User: How can an antibody grip a surface where small hydrophobic patches and exposed backbone lie among charged side chains? My target is a two-component response regulator protein from Rhizobium, possibly a single domain.

Target: MQRPFSFAGRFYLIVEDEYLAASSMVMALEDAGAEVAGPVSNVAGALKLVSERASKFEAAILDINLRGTMAHPAAERLAEEGIPFVVVTGYDCGSVPEPFSMMPCLNKPCDEQELLTVLAGLPVRRRPGLHRSI

Starting antibody Fv: VH: QVQLQQWGAGLLKPSETLSLTCAVYGGSLSGDWWSWIRQPPGKGLEWIGEINHSGRTNYNPSLKSRVTMSVDTSKNQFSLKVSSVTAADTAVYFCARGNSGIGGMDVWGKGTTVTVSS VL: QSVLTQPPSASGTPGQRVSISCSGSSSLIRRTLVWWYQQLPGTAPKLLIFFDNDRPSGVPDRFSGSKSGTSASLAISGLRSEDEADYYCAAEDFFRRMWVFGTGTKVTVL

Structure prediction before any mutation:
């Protein structure tokens, strides 16, 4: 019998500038037993948290538009660190631009159960080793 | 290189409307959010609200019913109005840039003293 | 109730290290990022620290920030007379859609 996915002890980054979406995500994750970093409302704040805690994050939730700035640099850094992520948007997921169109996508306001289901289905995180040889 | 210059009436009677303007030099209103902060004499800082170039706002909930902010993109300015003032609104009022890259207020005006007579 | 609590005052002699605490809820301190501002007498606040411990260009490295749990801290090493000022922490209250400043700490150089 396989064990069901457990959020307990897993660490998630929330990059989101809208109050309702962010508070719903925090509540859903913490109620499921996860730990949360954020929410942070800007790209540079997200990059700061990733730089300090990259090895700890199981996954991230990323809004593609943060206070009028596109989240490409945050997505690029998450991919570089092997941190999987879900895109969230107030727009139609079908109109999300590349590279975000290749990621799992959710419309805001997020259904809490749908969010947890998508996060549980993300790839097992690939963690780059600390290697200076290359 | 961004600099802020602010002005407005400094002496008001109770029930009047406070009106302040902040001009942005060495940069554009677009891309960042623009804040007003106040400081009563001998007291701490209180954030009033913020606005972006498209006119979207967030206001301190404790002041929201009396606060209106606006932008004039052709003049590269943003403004604050506070209606129905009382002596409790006596403060130094600062405008500031809410930097989208680092969050928080990284460039500040020099302040405008507003006194509401009792 | 979004409150960032700081001690009202702190003091030291020149060359000493002074630390200022900033306490708040998990949503203001632990989960996210903290800013610090210096306000010299009669002037506007100046950004001193952003993102918990990063310094803007021109801020000397004797100013440092740290965070543990629900408490953030600003340290001033090598205290100088020009450091006599009021210091404020700040954080974004995401649920109320506002910035919150700490209660402020007056640093006196003895």

Expert: It has to cover the nonpolar patches while giving partners to the polar groups it takes out of water. All structures and effects here are computed predictions, untested by experiment. Numbering is sequential along each chain; antibody residues are marked heavy or light, and the rest belong to the target.

User: Light Thr32 hydrogen-bonds to the backbone of target Pro39. What does light T32I do?

Expert: It is expected to reduce affinity sharply, and no reliable binding mode emerges. Isoleucine lacks the hydroxyl for that bond, which may matter in this background.

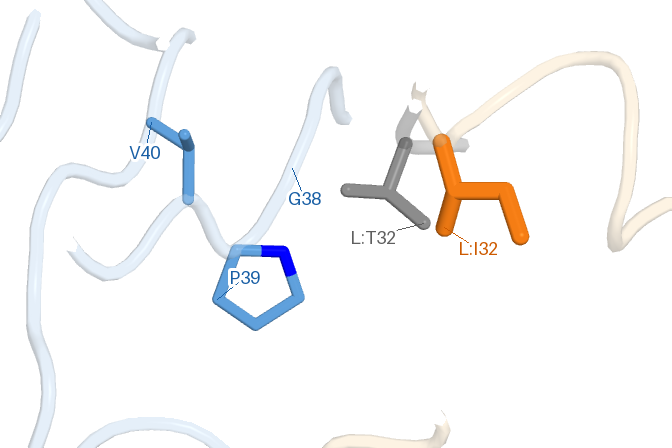
Light T32I beside target Gly38, Pro39 and Val40, with the old side chain gray, the new one orange and target residues blue. The close-ups each come from a single predicted structure, whose polar contacts are dashed; the description keeps to bonds found in a majority of the models.

User: What about light T32S with L33Y? Light Leu33 rests against target Val40, Gly45 and Leu49.

Expert: A large reduction in affinity is expected, with the antibody's placement uncertain. Serine keeps a hydroxyl, so tyrosine's bulk is a plausible cause, but neither mutation is isolated.

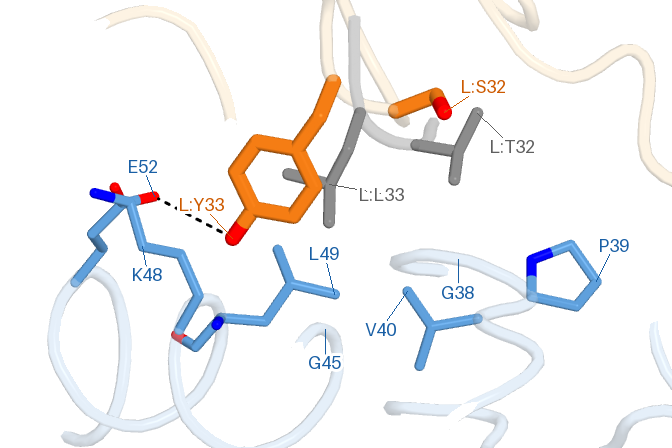
Light T32S and L33Y near target Pro39, Val40, Gly45 and Leu49.

User: Light Asn53 hydrogen-bonds to target Lys48. How does light N53D fare?

Expert: This step is expected to reduce affinity greatly, leaving no dependable complex. Aspartate could pair with lysine, but light Asp52, light Asp54 and target Glu52 may already make the area too acidic.

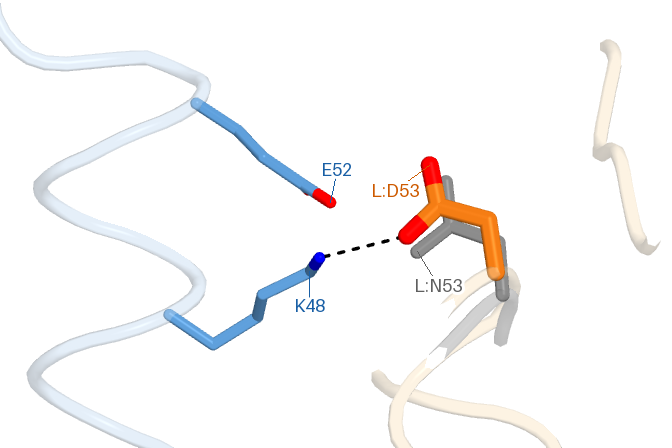
Light N53D with target Lys48 and Glu52.

User: Suppose light L33R replaces the leucine lying on target Val40, Gly45 and Leu49.

Expert: Expected affinity falls steeply, and the new contacts are unresolved. A long, charged side chain probably suits that nonpolar patch poorly.

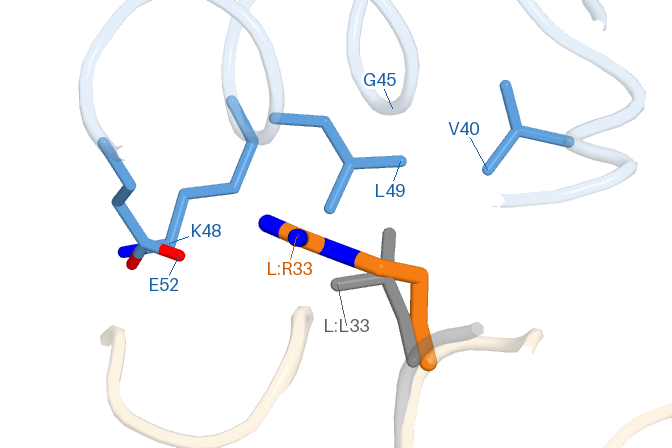
Light L33R, overlaid on the earlier design's pose, near target Val40, Gly45 and Leu49.

User: And light L33N at that patch, together with heavy W33G? Heavy Trp33 leans on target Arg67.

Expert: The pair is expected to reduce affinity severely. No trustworthy arrangement appears, perhaps because two packing surfaces are lost at once.

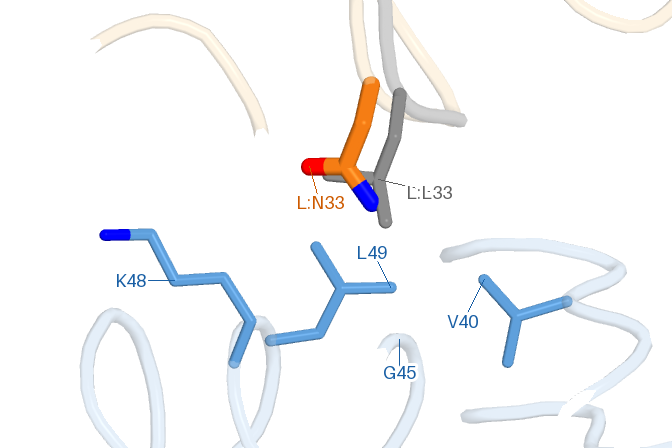
Light L33N among target Val40, Gly45, Lys48 and Leu49.

User: Heavy Gly103 just grazes target Asn42. What follows from heavy G103E?

Expert: Affinity is expected to drop a long way, with no clear docking. The loop may need glycine's small size or backbone freedom.

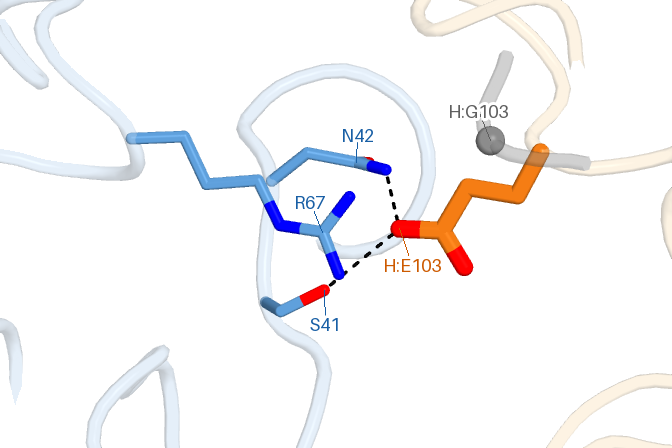
Heavy G103E near target Ser41, Asn42 and Arg67.

User: Light Arg31 forms a salt bridge with target Glu30 and a backbone hydrogen bond with Gly38. What if light R31T accompanies L33H on the Leu49 patch?

Expert: Together they are expected to reduce affinity strongly, and the complex becomes uncertain. Threonine cannot keep the salt bridge and histidine is more polar than leucine; either could be responsible.

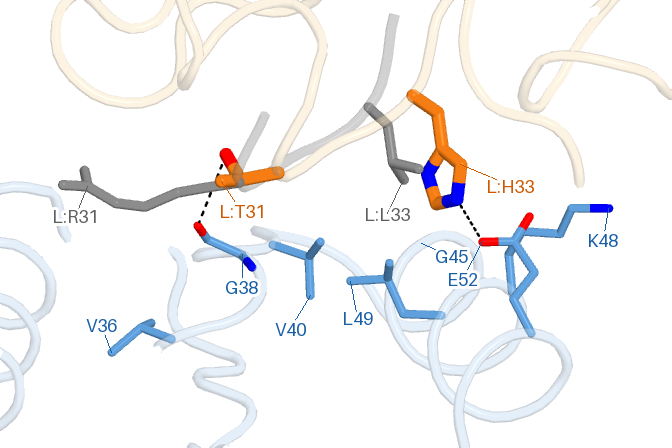
Light R31T and L33H around target Val36, Gly38, Val40 and Leu49.

User: How about light L33I on that same patch, plus F95N? Light Phe95 sits against target Ser23.

Expert: Much lower affinity is expected, without a settled pose. Isoleucine branches closer to the backbone than leucine and may fit badly, though the asparagine could also contribute.

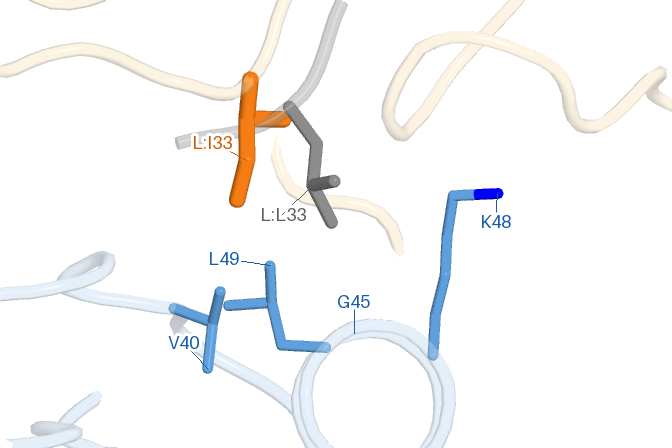
Light L33I beside target Val40, Gly45 and Leu49.

User: Light Arg97 lies against target Tyr19. What does light R97Q do?

Expert: It is expected to enhance affinity greatly, and this design replaces the start as the running best. Glutamine touches both Tyr19 and Leu20. Elsewhere, light Glu92 gains contact with Tyr19, and heavy Arg56 forms a salt bridge with target Glu18. A shorter, neutral side chain probably settles more easily against this hydrophobic stretch of helix.

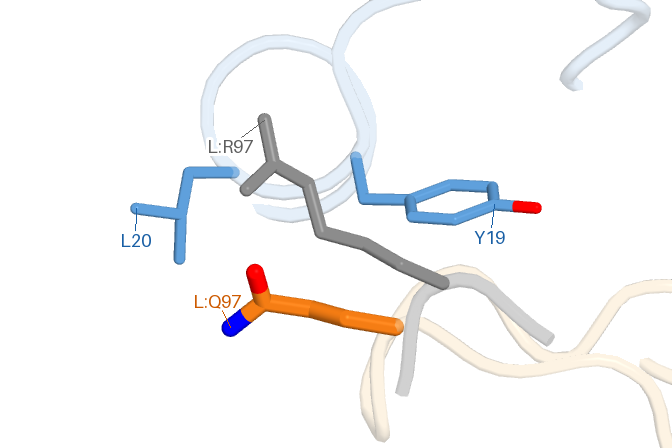
Light R97Q with target Tyr19 and Leu20.

User: Light Phe94 now contacts target Tyr19, Ala22, Pro39, Val40 and Ser41. What about light F94M?

Expert: Against the running best, it is expected to reduce affinity sharply. Methionine keeps Pro39 and Ser41 and reaches Asp17, but leaves Tyr19, Ala22 and Val40. Despite some gains elsewhere, the heavy Arg56 salt bridge also goes. The broad ring seems to fill this space better than a flexible chain.

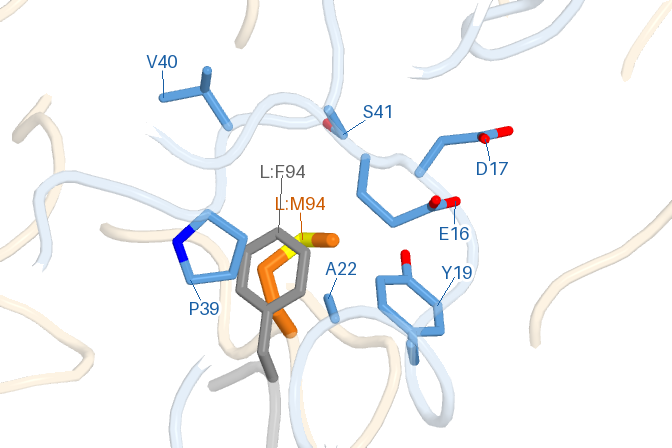
Light F94M amid target Asp17, Tyr19, Ala22, Pro39 and Ser41.

User: What does light L33N do alone, where leucine covers target Val40, Gly45 and Leu49?

Expert: The expected loss of affinity is large, and no credible pose remains. This isolates the position and suggests that a polar amide cannot replace leucine's hydrophobic packing.

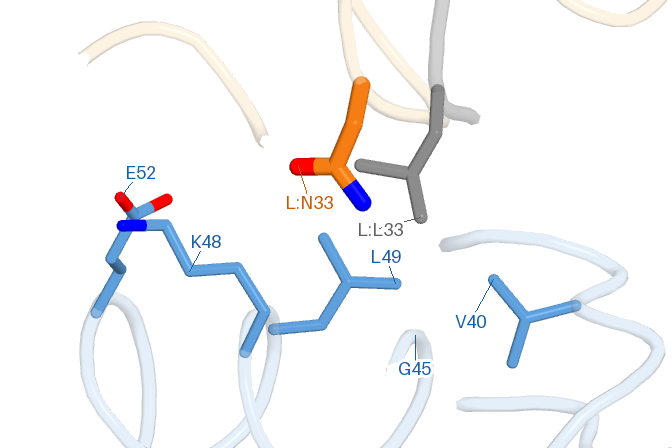
Light L33N facing target Val40, Gly45 and Leu49.

User: Light Phe51 lies across target Asn42, Ala44, Gly45 and Lys48. How does light F51E do?

Expert: It is expected to reduce affinity greatly, leaving the contacts undefined. Any attraction to Lys48 apparently fails to repay the loss of a flat ring against the helix.

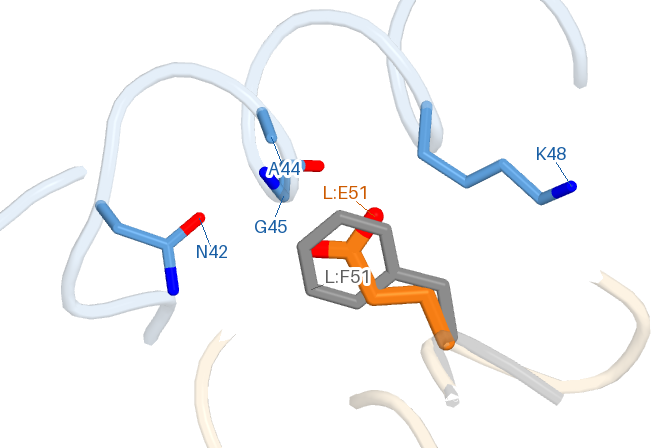
Light F51E near target Asn42, Ala44, Gly45 and Lys48.

User: And heavy G103N, at the glycine brushing target Asn42?

Expert: A steep reduction in affinity is expected, with no reliable placement. Since neutral asparagine suffers as glutamate does, size or backbone shape is a likelier cause than charge.

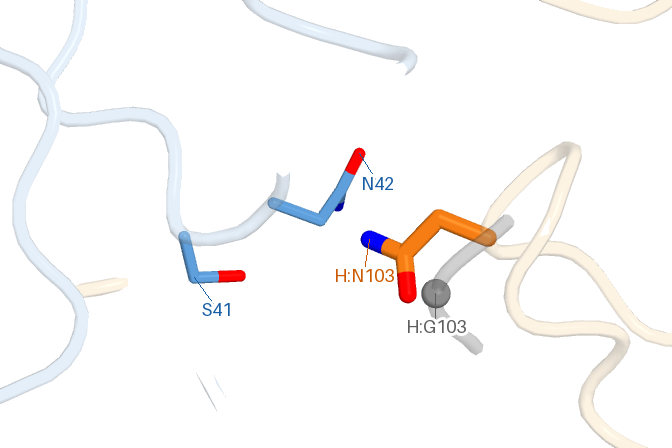
Heavy G103N beside target Ser41 and Asn42.

User: Light F51Y keeps the ring that covers target Asn42, Ala44, Gly45 and Lys48. What happens?

Expert: Even this is expected to reduce affinity severely. The binding mode is unresolved, but the added hydroxyl may lack room or a partner.

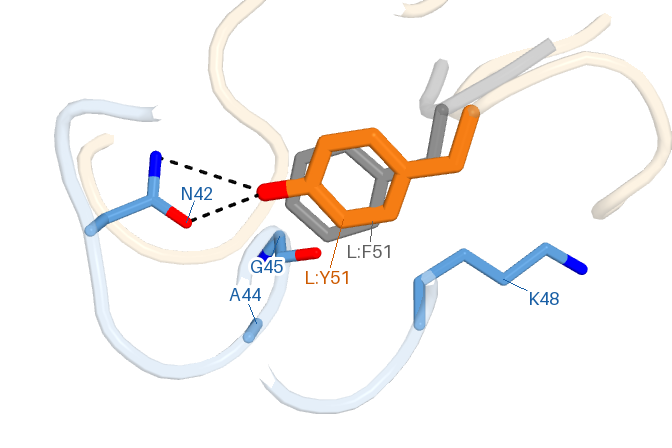
Light F51Y with target Asn42, Ala44, Gly45 and Lys48.

User: In the running best, light Phe95 touches target Ser23, Val26 and Met27. What about light F95D?

Expert: This mutation is expected to enhance affinity and joins light R97Q in the running best. Aspartate hydrogen-bonds to Ser23, while light Glu92 loses a salt bridge with target Arg67. A polar partner for the serine may be worth more than the ring's packing.

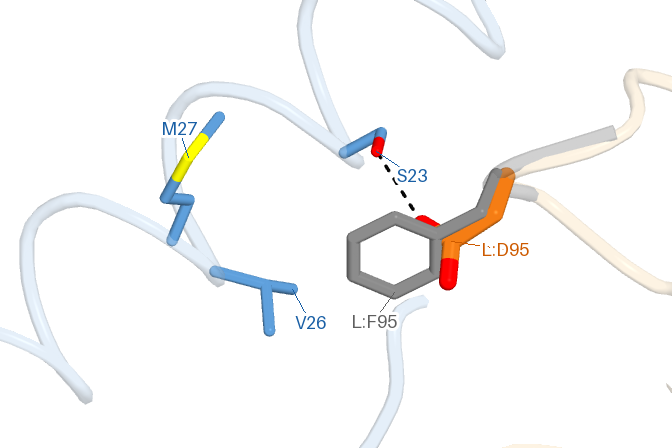
Light F95D near target Ser23, Val26 and Met27.

User: What of heavy I102V with light T32I? Heavy Ile102 skims target Asn42, while light Thr32 touches Gly38 and bonds to the Pro39 backbone.

Expert: Enhanced affinity is expected, so both enter the running best. Heavy Val102 has no persistent target contact, and light Ile32 only brushes Gly38 and Pro39. However, heavy Trp33 gains a hydrogen bond to the Arg67 backbone, and light Arg31 gains one to the Gly38 backbone, plus contact with Val26. The benefit may be indirect, through shifted loops. Light T32I alone fares badly in the starting design, and the contacts do not establish why this combination differs.

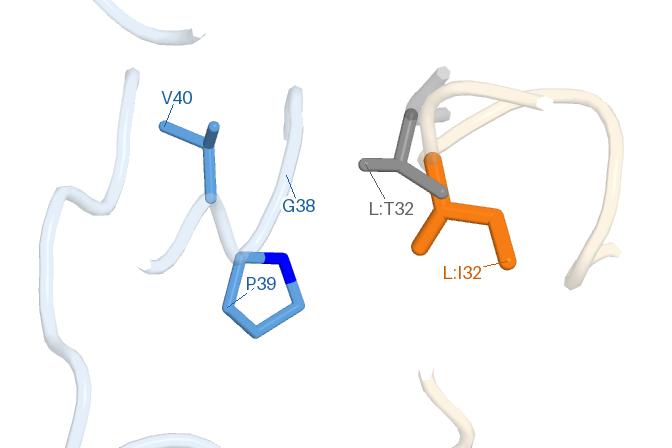
Light T32I beside target Gly38, Pro39 and Val40.

User: Heavy Arg56 now makes only glancing contact with target Arg67 and Gly68. What does heavy R56K do?

Expert: Affinity is expected to stay about the same, so the running best keeps arginine. Lysine finds no lasting contact, suggesting that this position now contributes little.

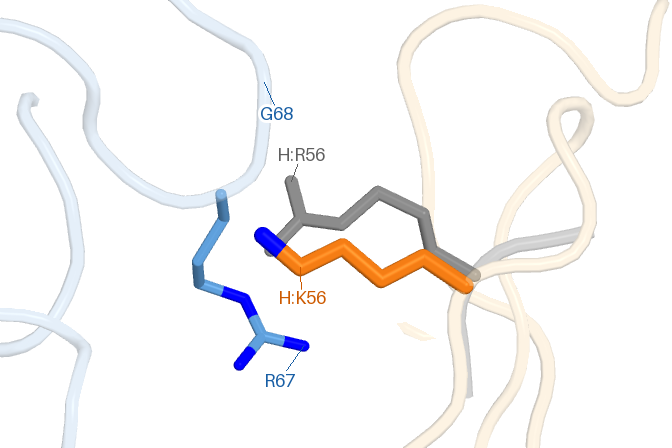
Heavy R56K near target Arg67 and Gly68.

User: Which design is best overall?

Expert: The one carrying heavy I102V with light T32I, F95D and R97Q. Its modelled interface is confident, and its expected affinity is far above the start's.

Final design: VH: QVQLQQWGAGLLKPSETLSLTCAVYGGSLSGDWWSWIRQPPGKGLEWIGEINHSGRTNYNPSLKSRVTMSVDTSKNQFSLKVSSVTAADTAVYFCARGNSGVGGMDVWGKGTTVTVSS VL: QSVLTQPPSASGTPGQRVSISCSGSSSLIRRILVWWYQQLPGTAPKLLIFFDNDRPSGVPDRFSGSKSGTSASLAISGLRSEDEADYYCAAEDFDRQMWVFGTGTKVTVL

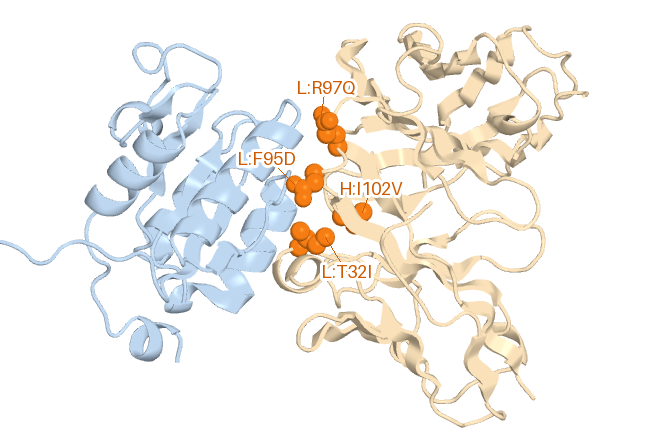
The whole final complex, with the target pale blue, the antibody pale orange and side chains that differ from the start as orange spheres.

User: What does this target want from a binder?

Expert: The predictions favor closely fitted hydrophobic side chains: light Leu33 on target Gly45 and Leu49, light Phe51 on Ala44, Gly45 and Lys48, and light Phe94 between Tyr19 and Pro39. Along the target helix bearing Tyr19, Leu20 and Ser23, they favor neutral light Gln97 and hydrogen-bonding light Asp95.

Polar partners complete the modelled interface. Light Arg31 meets Glu30 and the Gly38 backbone, light Asn53 and Asp54 hold Lys48, light Glu92 bonds to Tyr19 and Ser41, and heavy Trp33 and Glu50 engage Arg67.

The predictions argue against enlarging heavy Gly103, adding an acid at light position 53, or replacing light Leu33, Phe51 or Phe94, where even a similar side chain can be costly.